# Side-chain swaps in a nanobody against a Lacticaseibacillus GntR family regulator

This site on a GntR family transcriptional regulator from Lacticaseibacillus poses a problem of mixed chemistry. Arginines and acidic residues share the surface with methionine, tyrosine and alanine side chains, so a binder must cover nonpolar groups while compensating charged ones for the water they lose.

Target sequence: MELTVDFASTVPIYTQIRNAVIQAIADGRLKSSEVLPSVRALGSALGVNYHTVNKAYTQLADEGFITMRRGLGAMVAEQLPAVDPHFEAEVVPQMKALFTEAKVRTVDRQTLVALIDQVYDEGWHH

Starting nanobody: QVQLQESGGGLVQAGGSLRLSCAASGGTRSILGMAWFRQAPGKAREFAAGIFFDDGSTDYEDSVKGRFTISRDNAKNTMYLQMNSLKPEDTAVYYCAASRLFDDLPLSSREYYDYWGKGTQVTVSS

Here is the predicted structure of the unmutated complex.
Amino acid sequence: MELTVDFASTVPIYTQIRNAVIQAIADGRLKSSEVLPSVRALGSALGVNYHTVNKAYTQLADEGFITMRRGLGAMVAEQLPAVDPHFEAEVVPQMKALFTEAKVRTVDRQTLVALIDQVYDEGWHH
Amino acid sequence: QVQLQESGGGLVQAGGSLRLSCAASGGTRSILGMAWFRQAPGKAREFAAGIFFDDGSTDYEDSVKGRFTISRDNAKNTMYLQMNSLKPEDTAVYYCAASRLFDDLPLSSREYYDYWGKGTQVTVSS
């Protein structure tokens, strides 16, 4: 699994790692039940403290994307998370806020639809 | 954030019993293991008993084997330590500890735990 982090970004490193793991799942580069690098191994590979990697892994596990299997390590969940009350309460409003800003910036509807299609067309089916 | 609250400590005569409780809160579906550590006067904080959450397997310090039993109640997010046949050398502050660390460390390793309670005093009189 190839991950990079941008130390100059205002996005926290652990958030970048979380997002990269989710992207790898969406792209099919990480499959259901696939084992991830240990927090120490990934920390070494990225040049970050392993506690930062563990913070990302903890968040991914809380969200249902990964689980810990003793003896094997962190792994992609056998069944990936579905829409749930947390997604409805927390994630959907954030998406609406982004779409509202895009509307004010005069991004047309077809541009937004094309972005949605691009996200859904990228990844493991390619 | 995991928050841990210990209870059940107190004064007991040698040969007696106590049951410690540790309630976890903060929406912590990813807790991988929990343990009790104890700190006697003038000594370092040391492992007493632990339990992995995946398979319920346990580990105990030799001096408490057969006298202490660690267990958990999944419905209440609560861990227990049943302490029987108490001795004056069991006098200590008992700390609840929890781990969300995605690393293959033993239950007895202090480095495995990233959340700690404030402790509860157990005093065993002769």
């Amino acid at each position: 699994m190839e991950l990079t982090v941008d130390f100059a970004s205002t996005v926290p490193i652990y958030t970048q790692i979380r997002n990269a793991v989710i992207q790898a799942i969406a792209d099919g580069r990480l499959k259901s039940s696939e084992v991830l690098p240990s927090v120490r191994a990934l920390g070494s590979a990225l040049g970050v403290n392993y506690h930062t990697v563990n913070k990302a892994y903890t968040q991914l596990a809380d969200e249902g994307f990964i689980t810990m299997r003793r003896g094997l390590g962190a792994m992609v969940a056998e069944q990936l998370p579905a829409v749930d009350p947390h997604f409805e309460a927390e994630v959907v409003p954030q998406m609406k806020a982004l779409f509202t800003e895009a509307k004010v910036r005069t991004v047309d509807r077809q541009t937004l639809v094309a972005l949605i299609d691009q996200v859904y067309d990228e990844g493991w089916h390619h | 954030q995991v928050q841990l609250q210990e209870s059940g400590g107190g004064l007991v005569q040698a040969g007696g019993s106590l049951r410690l409780s540790c309630a976890a809160s903060g929406g912590t579906r990813s807790i991988l293991g929990m343990a009790w550590f104890r700190q006697a006067p003038g000594k370092a904080r040391e492992f007493a008993a632990g339990i992995f959450f995946d398979d319920g397997s346990t580990d105990y310090e030799d001096s408490v084997k057969g006298r202490f039993t660690i267990s958990r109640d999944n419905a209440k997010n609560t861990m227990y330590l049943q302490m029987n046949s108490l001795k004056p050398e069991d006098t200590a502050v008992y700390y609840c500890a929890a781990s969300r660390l995605f690393d293959d460390l033993p239950l007895s390793s202090r480095e495995y735990y990233d959340y700690w309670g404030k402790g509860t005093q157990v005093t065993v009189s002769s």

Nothing here is measured in a laboratory, and structures and outcomes alike are computed predictions. Residues are numbered sequentially along each chain, without an antibody numbering scheme. Each variant is built on, and compared with, the best design so far.

## D54T

If we introduce D54T, the prediction is steady binding. Binder Asp54 in CDR2 forms a salt bridge with target Arg70, and the threonine variant cannot be placed reliably. The charge appears dispensable, perhaps because binder Asp55 also pairs with that arginine. The swap is not kept.

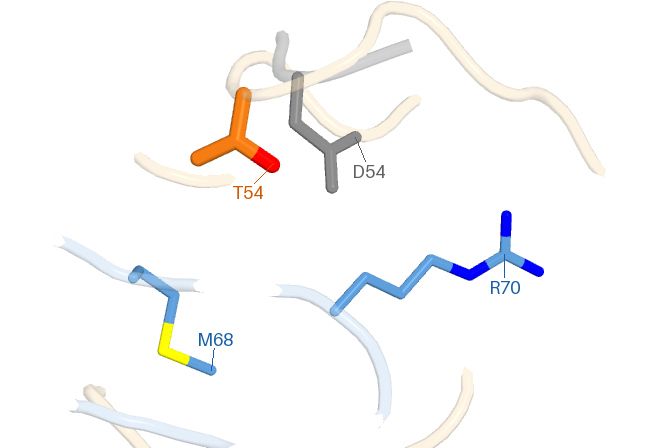
D54T near target Met68 and Arg70, with the old side chain in gray, the new one in orange and target residues in blue. Here and below, any dashes link polar atoms that lie close in one sampled model; the text goes by what most predictions agree on, which may be fewer bonds.

## L32V, D55S, D103Y and D114N

The variant with L32V, D55S, D103Y and D114N is modelled as a compromised binder. Beforehand, binder Leu32 lies against target Met68, binder Asp55 and Asp103 pair with target Arg70 and Arg40 respectively, and binder Asp114 grazes target Asn54. The new arrangement is uncertain. Removing acidic partners of the arginines is a plausible cost, but no single swap can be blamed, and the starting design stays.

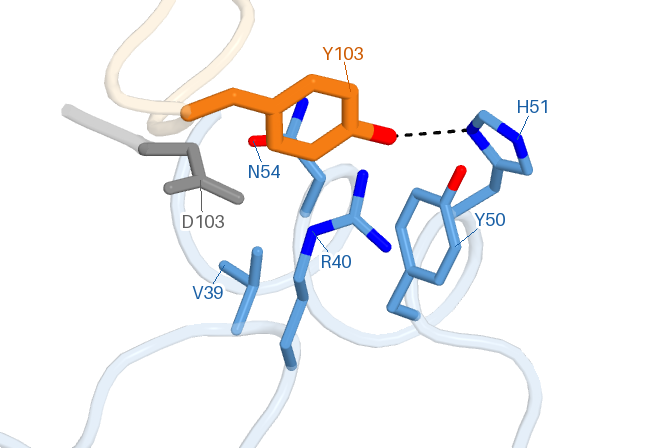
D103Y with target Val39, Arg40, Tyr50, His51 and Asn54.

## D103E

D103E is predicted to favor complex formation. Binder Glu103 in CDR3 keeps the aspartate's salt bridge to target Arg40 and adds packing against target Val39 and Arg40. The extra methylene probably supplies reach and some nonpolar surface while preserving the charge. Nearby, binder Asp104 gains packing and a hydrogen bond to the backbone of target Gly71, although binder Ser30 loses its bond to the backbone of target Asp62. The swap is carried forward.

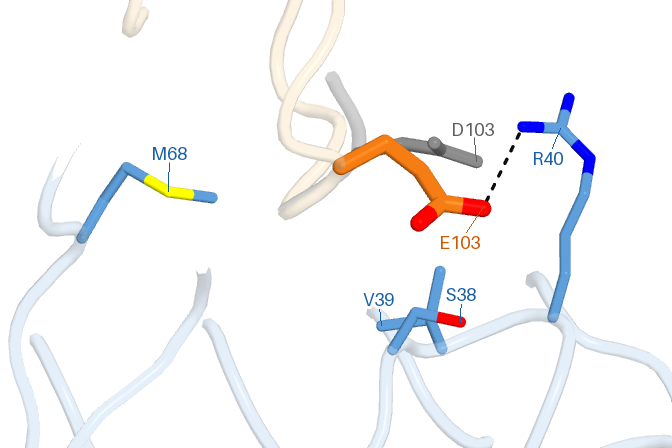
D103E with target Ser38, Val39, Arg40 and Met68.

## F52N

Computed affinity following F52N turns out lower. Binder Phe52 in CDR2 rests on target Arg70, and no dependable structure emerges for the variant. An aromatic ring offers arginine a broad face that the short asparagine probably cannot replace. Phe52 is retained.

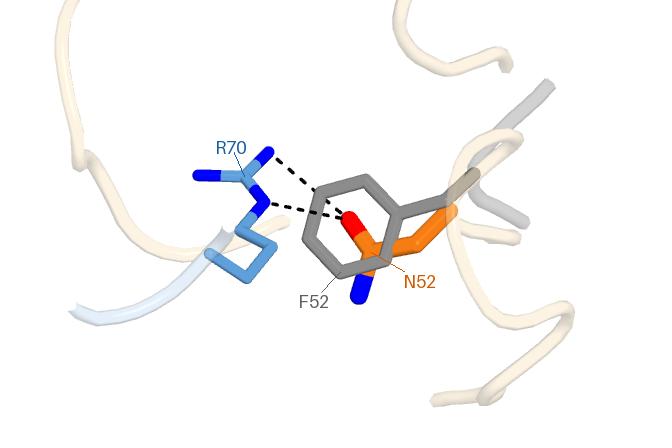
F52N beside target Arg70.

## F52Q, R100N, F102M and E103D

If we introduce F52Q, R100N, F102M and E103D together, we expect steady binding. Binder Gln52 still lies against target Arg70, and binder Asn100 preserves a backbone hydrogen bond to target Asn54. Binder Met102 keeps its own backbone bond to that residue and covers target Tyr57 and Met68, but loses target Ala61.

Binder Asp103 holds the salt bridge to target Arg40, contacts target Ser38 and Val39, and bonds to the latter's backbone. Binder Asp114 gains a hydrogen bond to target Tyr50 and contact with target His51. Gains may offset losses, so no individual swap is shown to be neutral, and none is kept.

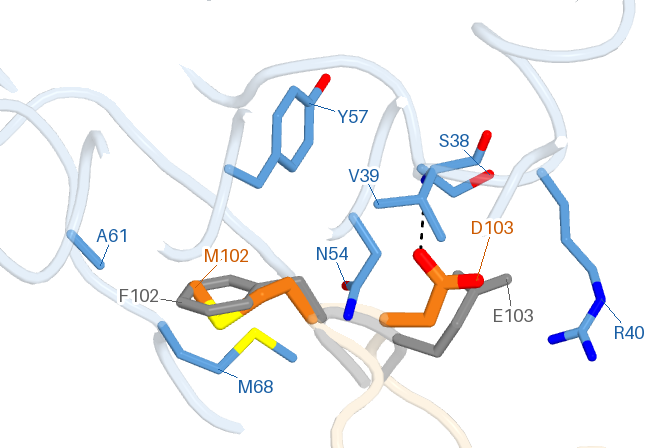
F102M and E103D with target Ser38, Val39, Arg40, Asn54, Tyr57, Ala61 and Met68.

## E103S

Variant E103S behaves in the prediction as a severely compromised binder. Serine has neither the charge with which binder Glu103 pairs with target Arg40 nor its length for packing against target Val39. Both deficits may matter, although the variant's geometry is unresolved. Glutamate stays.

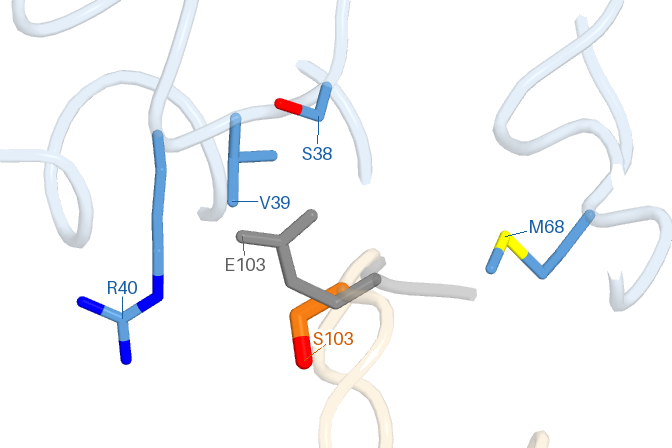
E103S with target Ser38, Val39, Arg40 and Met68.

## E103Q

E103Q is expected to disfavor complex formation. Glutamine is about the size of glutamate but cannot form its salt bridge with target Arg40. Even without a trustworthy structure, the comparison suggests that the charge itself matters, while the milder loss than with serine hints that length also helps. The swap is dropped.

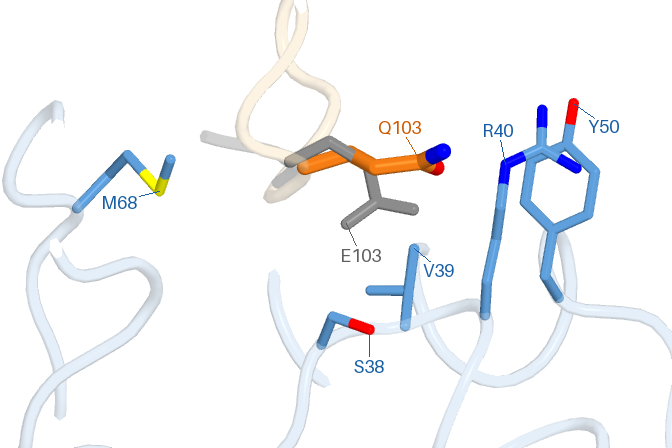
E103Q with target Ser38, Val39, Arg40, Tyr50 and Met68.

## D54E

Predicted affinity following D54E turns out higher. Binder residue 54 gives up its salt bridge to target Arg70 and now only brushes target Met68, while binder Phe52 gains packing on that methionine. The benefit may be indirect, and the contacts do not fully explain it. As with D54T, this salt bridge seems unnecessary. Glu54 joins the best design so far.

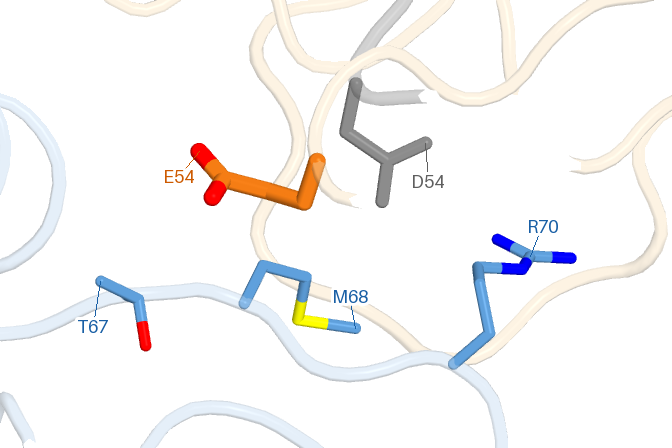
D54E with target Thr67, Met68 and Arg70.

## F102L

If we introduce F102L, the prediction is much looser binding. Binder Phe102 in CDR3 nestles among target Tyr57, Thr58, Ala61, Met68 and Ala74, with its backbone hydrogen-bonded to target Asn54. The leucine variant has no reliable placement. Since methionine is tolerated in combination with other swaps, the problem may be shape: branched leucine reaches less far than either side chain. Phenylalanine is retained.

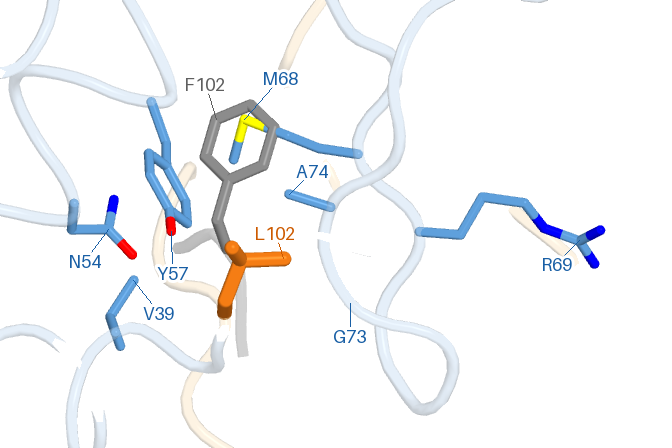
F102L with target Val39, Asn54, Tyr57, Met68, Arg69, Gly73 and Ala74.

## R29S

Variant R29S is modelled as equivalent to the best design so far. In CDR1, the packing of binder Arg29 against target Asp62 gives way to a serine hydrogen bond with the same residue, and binder Asp59 gains a salt bridge to target Arg70. The exchange appears roughly even, and Arg29 stays.

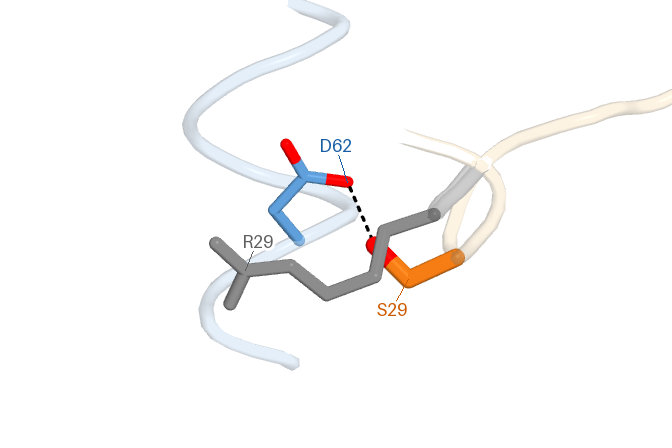
R29S beside target Asp62.

## R29N, E54V, L101P and F102L

Together, R29N, E54V, L101P and F102L are predicted to strongly disfavor complex formation. Before the swaps, binder Arg29 contacts target Asp62, binder Glu54 skims target Met68, binder Leu101 lies on target Asn54, and binder Phe102 covers the patch around target Tyr57. The new contacts cannot be assigned. F102L is very damaging alone and could suffice, although proline may also distort CDR3. The set is discarded.

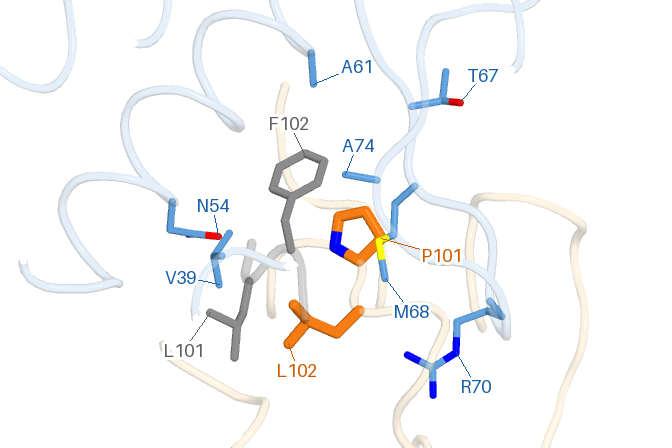
F102L and L101P, with the variant laid onto the earlier design's pose, near target Val39, Asn54, Ala61, Thr67, Met68, Arg70 and Ala74.

## L32I, F52W, S57N and D104E

Computed affinity following L32I, F52W, S57N and D104E turns out higher. Binder Ile32 keeps the leucine's contact with target Met68, whereas binder Trp52 leaves that methionine and stays on target Arg70. Binder Asn57, replacing a serine with no persistent contact, also meets this arginine. So does binder Glu104, which trades away packing on target Gly71 but retains the bond to its backbone.

Elsewhere, binder Ser30 gains contact with target Thr58 and a backbone hydrogen bond to target Asp62, and binder Glu54 reaches target Arg69. Fuller enclosure of target Arg70 is a plausible explanation, but the swaps cannot be credited separately. All are carried forward.

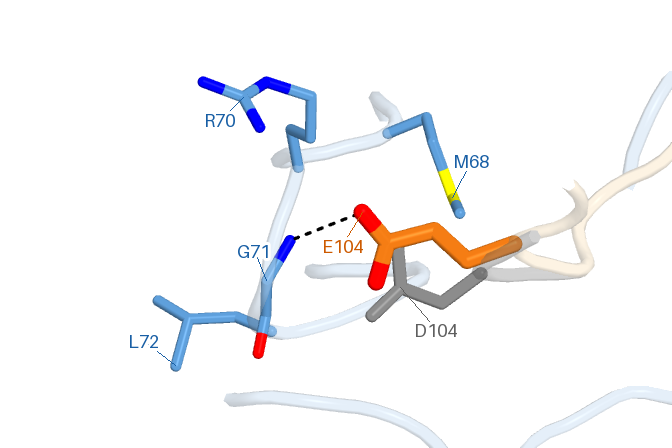
D104E with target Met68, Arg70, Gly71 and Leu72.

## E103R

If we introduce E103R, we expect much looser binding. Binder Glu103 lies against target Arg40 and forms a salt bridge with it. The variant's placement is uncertain, but reversing the charge probably turns attraction into repulsion, consistent with the serine and glutamine results. Glutamate is retained.

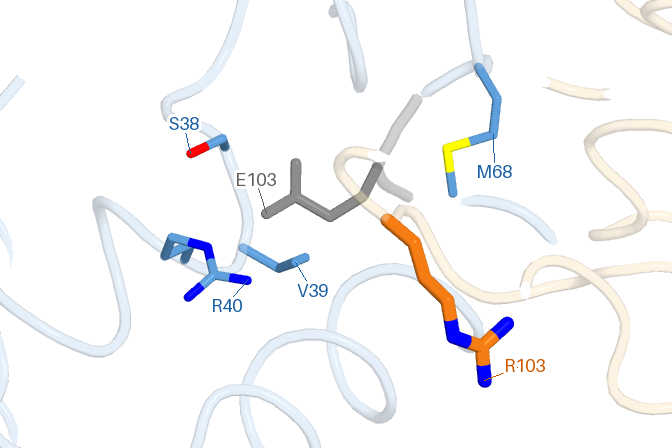
E103R with target Ser38, Val39, Arg40 and Met68.

## G33A

Variant G33A behaves in the prediction as an improved binder. Neither glycine nor alanine at this CDR1 position makes lasting contact with the target, but binder Arg29 gains a backbone hydrogen bond to target Asp62. Alanine permits fewer backbone conformations, so it may steady the loop in a useful shape. The swap is kept.

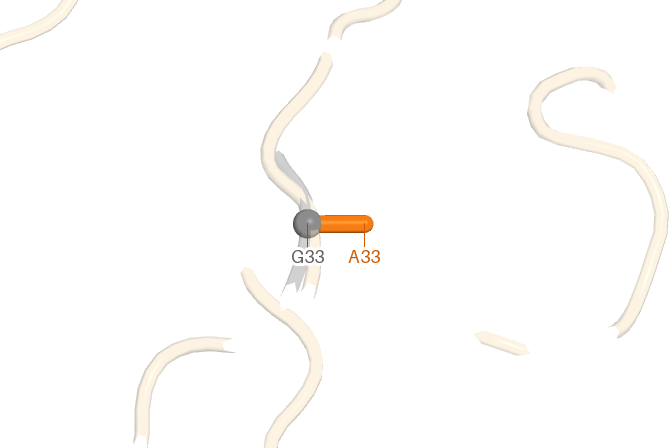
G33A, with no target residue close enough to be drawn.

## L101E

L101E is computed to disfavor complex formation. Both side chains only graze target Tyr50 and Asn54. Binder Asp55 gains packing on target Arg70, and binder Glu103 gains bonds to the backbone of target Val39 and Arg40. However, binder Phe102 loses target Ala61, and binder Glu104 slips off target Arg70. Another acid may shift CDR3 at the expense of packing, although these mixed changes do not settle the cause. Leucine stays.

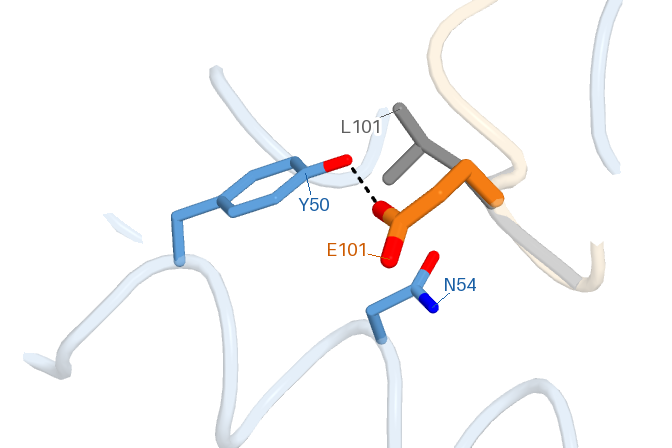
L101E with target Tyr50 and Asn54.

## R29S in the Ala33 background

Predicted affinity following R29S now turns out far lower. Binder Ser29 again hydrogen-bonds to target Asp62, but here it replaces an arginine that provides a backbone bond as well as packing. Binder Ser30 also loses contact with target Thr58, while binder Leu101 gains contact with target Asn54. The intervening swaps may have made CDR1 more dependent on Arg29, so a result in one background need not transfer to another. The swap is rejected.

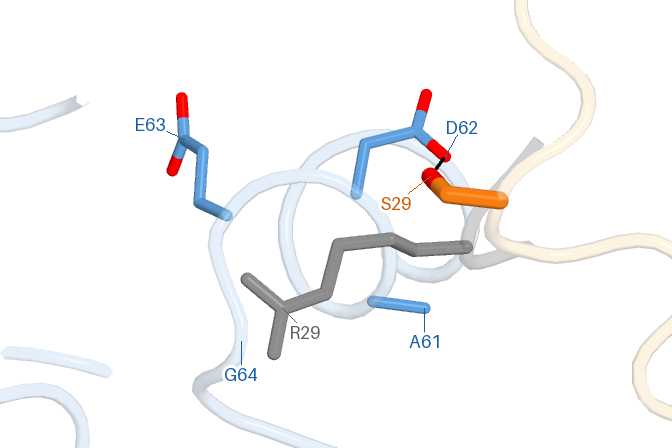
R29S with target Ala61, Asp62, Glu63 and Gly64.

## The resulting design

The best design overall is the G33A variant, which also carries L32I, F52W, D54E, S57N, D103E and D104E. It is predicted to bind far better than the starting nanobody, with moderate confidence in the modelled interface.

Final sequence: QVQLQESGGGLVQAGGSLRLSCAASGGTRSIIAMAWFRQAPGKAREFAAGIWFEDGNTDYEDSVKGRFTISRDNAKNTMYLQMNSLKPEDTAVYYCAASRLFEELPLSSREYYDYWGKGTQVTVSS

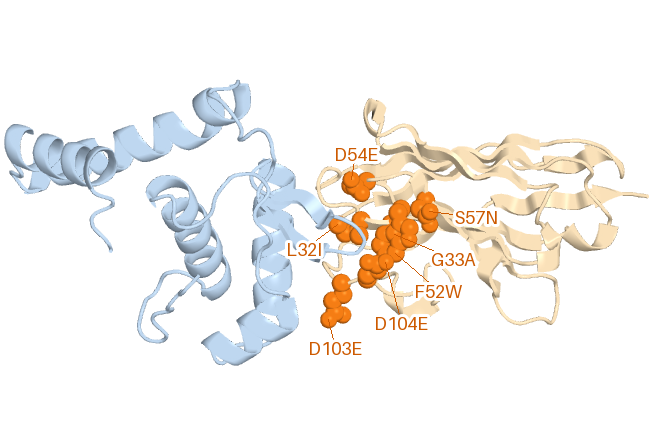
The final complex, with the target in pale blue, the binder in pale orange and side chains that differ from the start as orange spheres.

## What this target wants from a binder

In CDR3, the predictions favor phenylalanine at binder position 102, covering the largely nonpolar patch around target Tyr57, Ala61 and Met68. Beside it they favor an acid at 103, preferably glutamate, facing target Arg40. Binder Arg100 adds a salt bridge to target Asp62, although its contribution is not isolated.

Around target Arg70, the favored arrangement combines a broad side chain, binder Trp52, with packing from binder Asn57 and Glu104 and a salt bridge from binder Asp55. Glutamate is preferred at binder position 54 even without such a bridge. In CDR1, binder Arg29 and Ser30 engage target Asp62, binder Ile32 meets target Met68, and binder Ala33 appears to help indirectly.

The predictions argue against a neutral or positive residue at binder position 103, leucine at 102, asparagine at 52 and glutamate at 101. They also argue against serine at 29 once the other favored swaps are in place.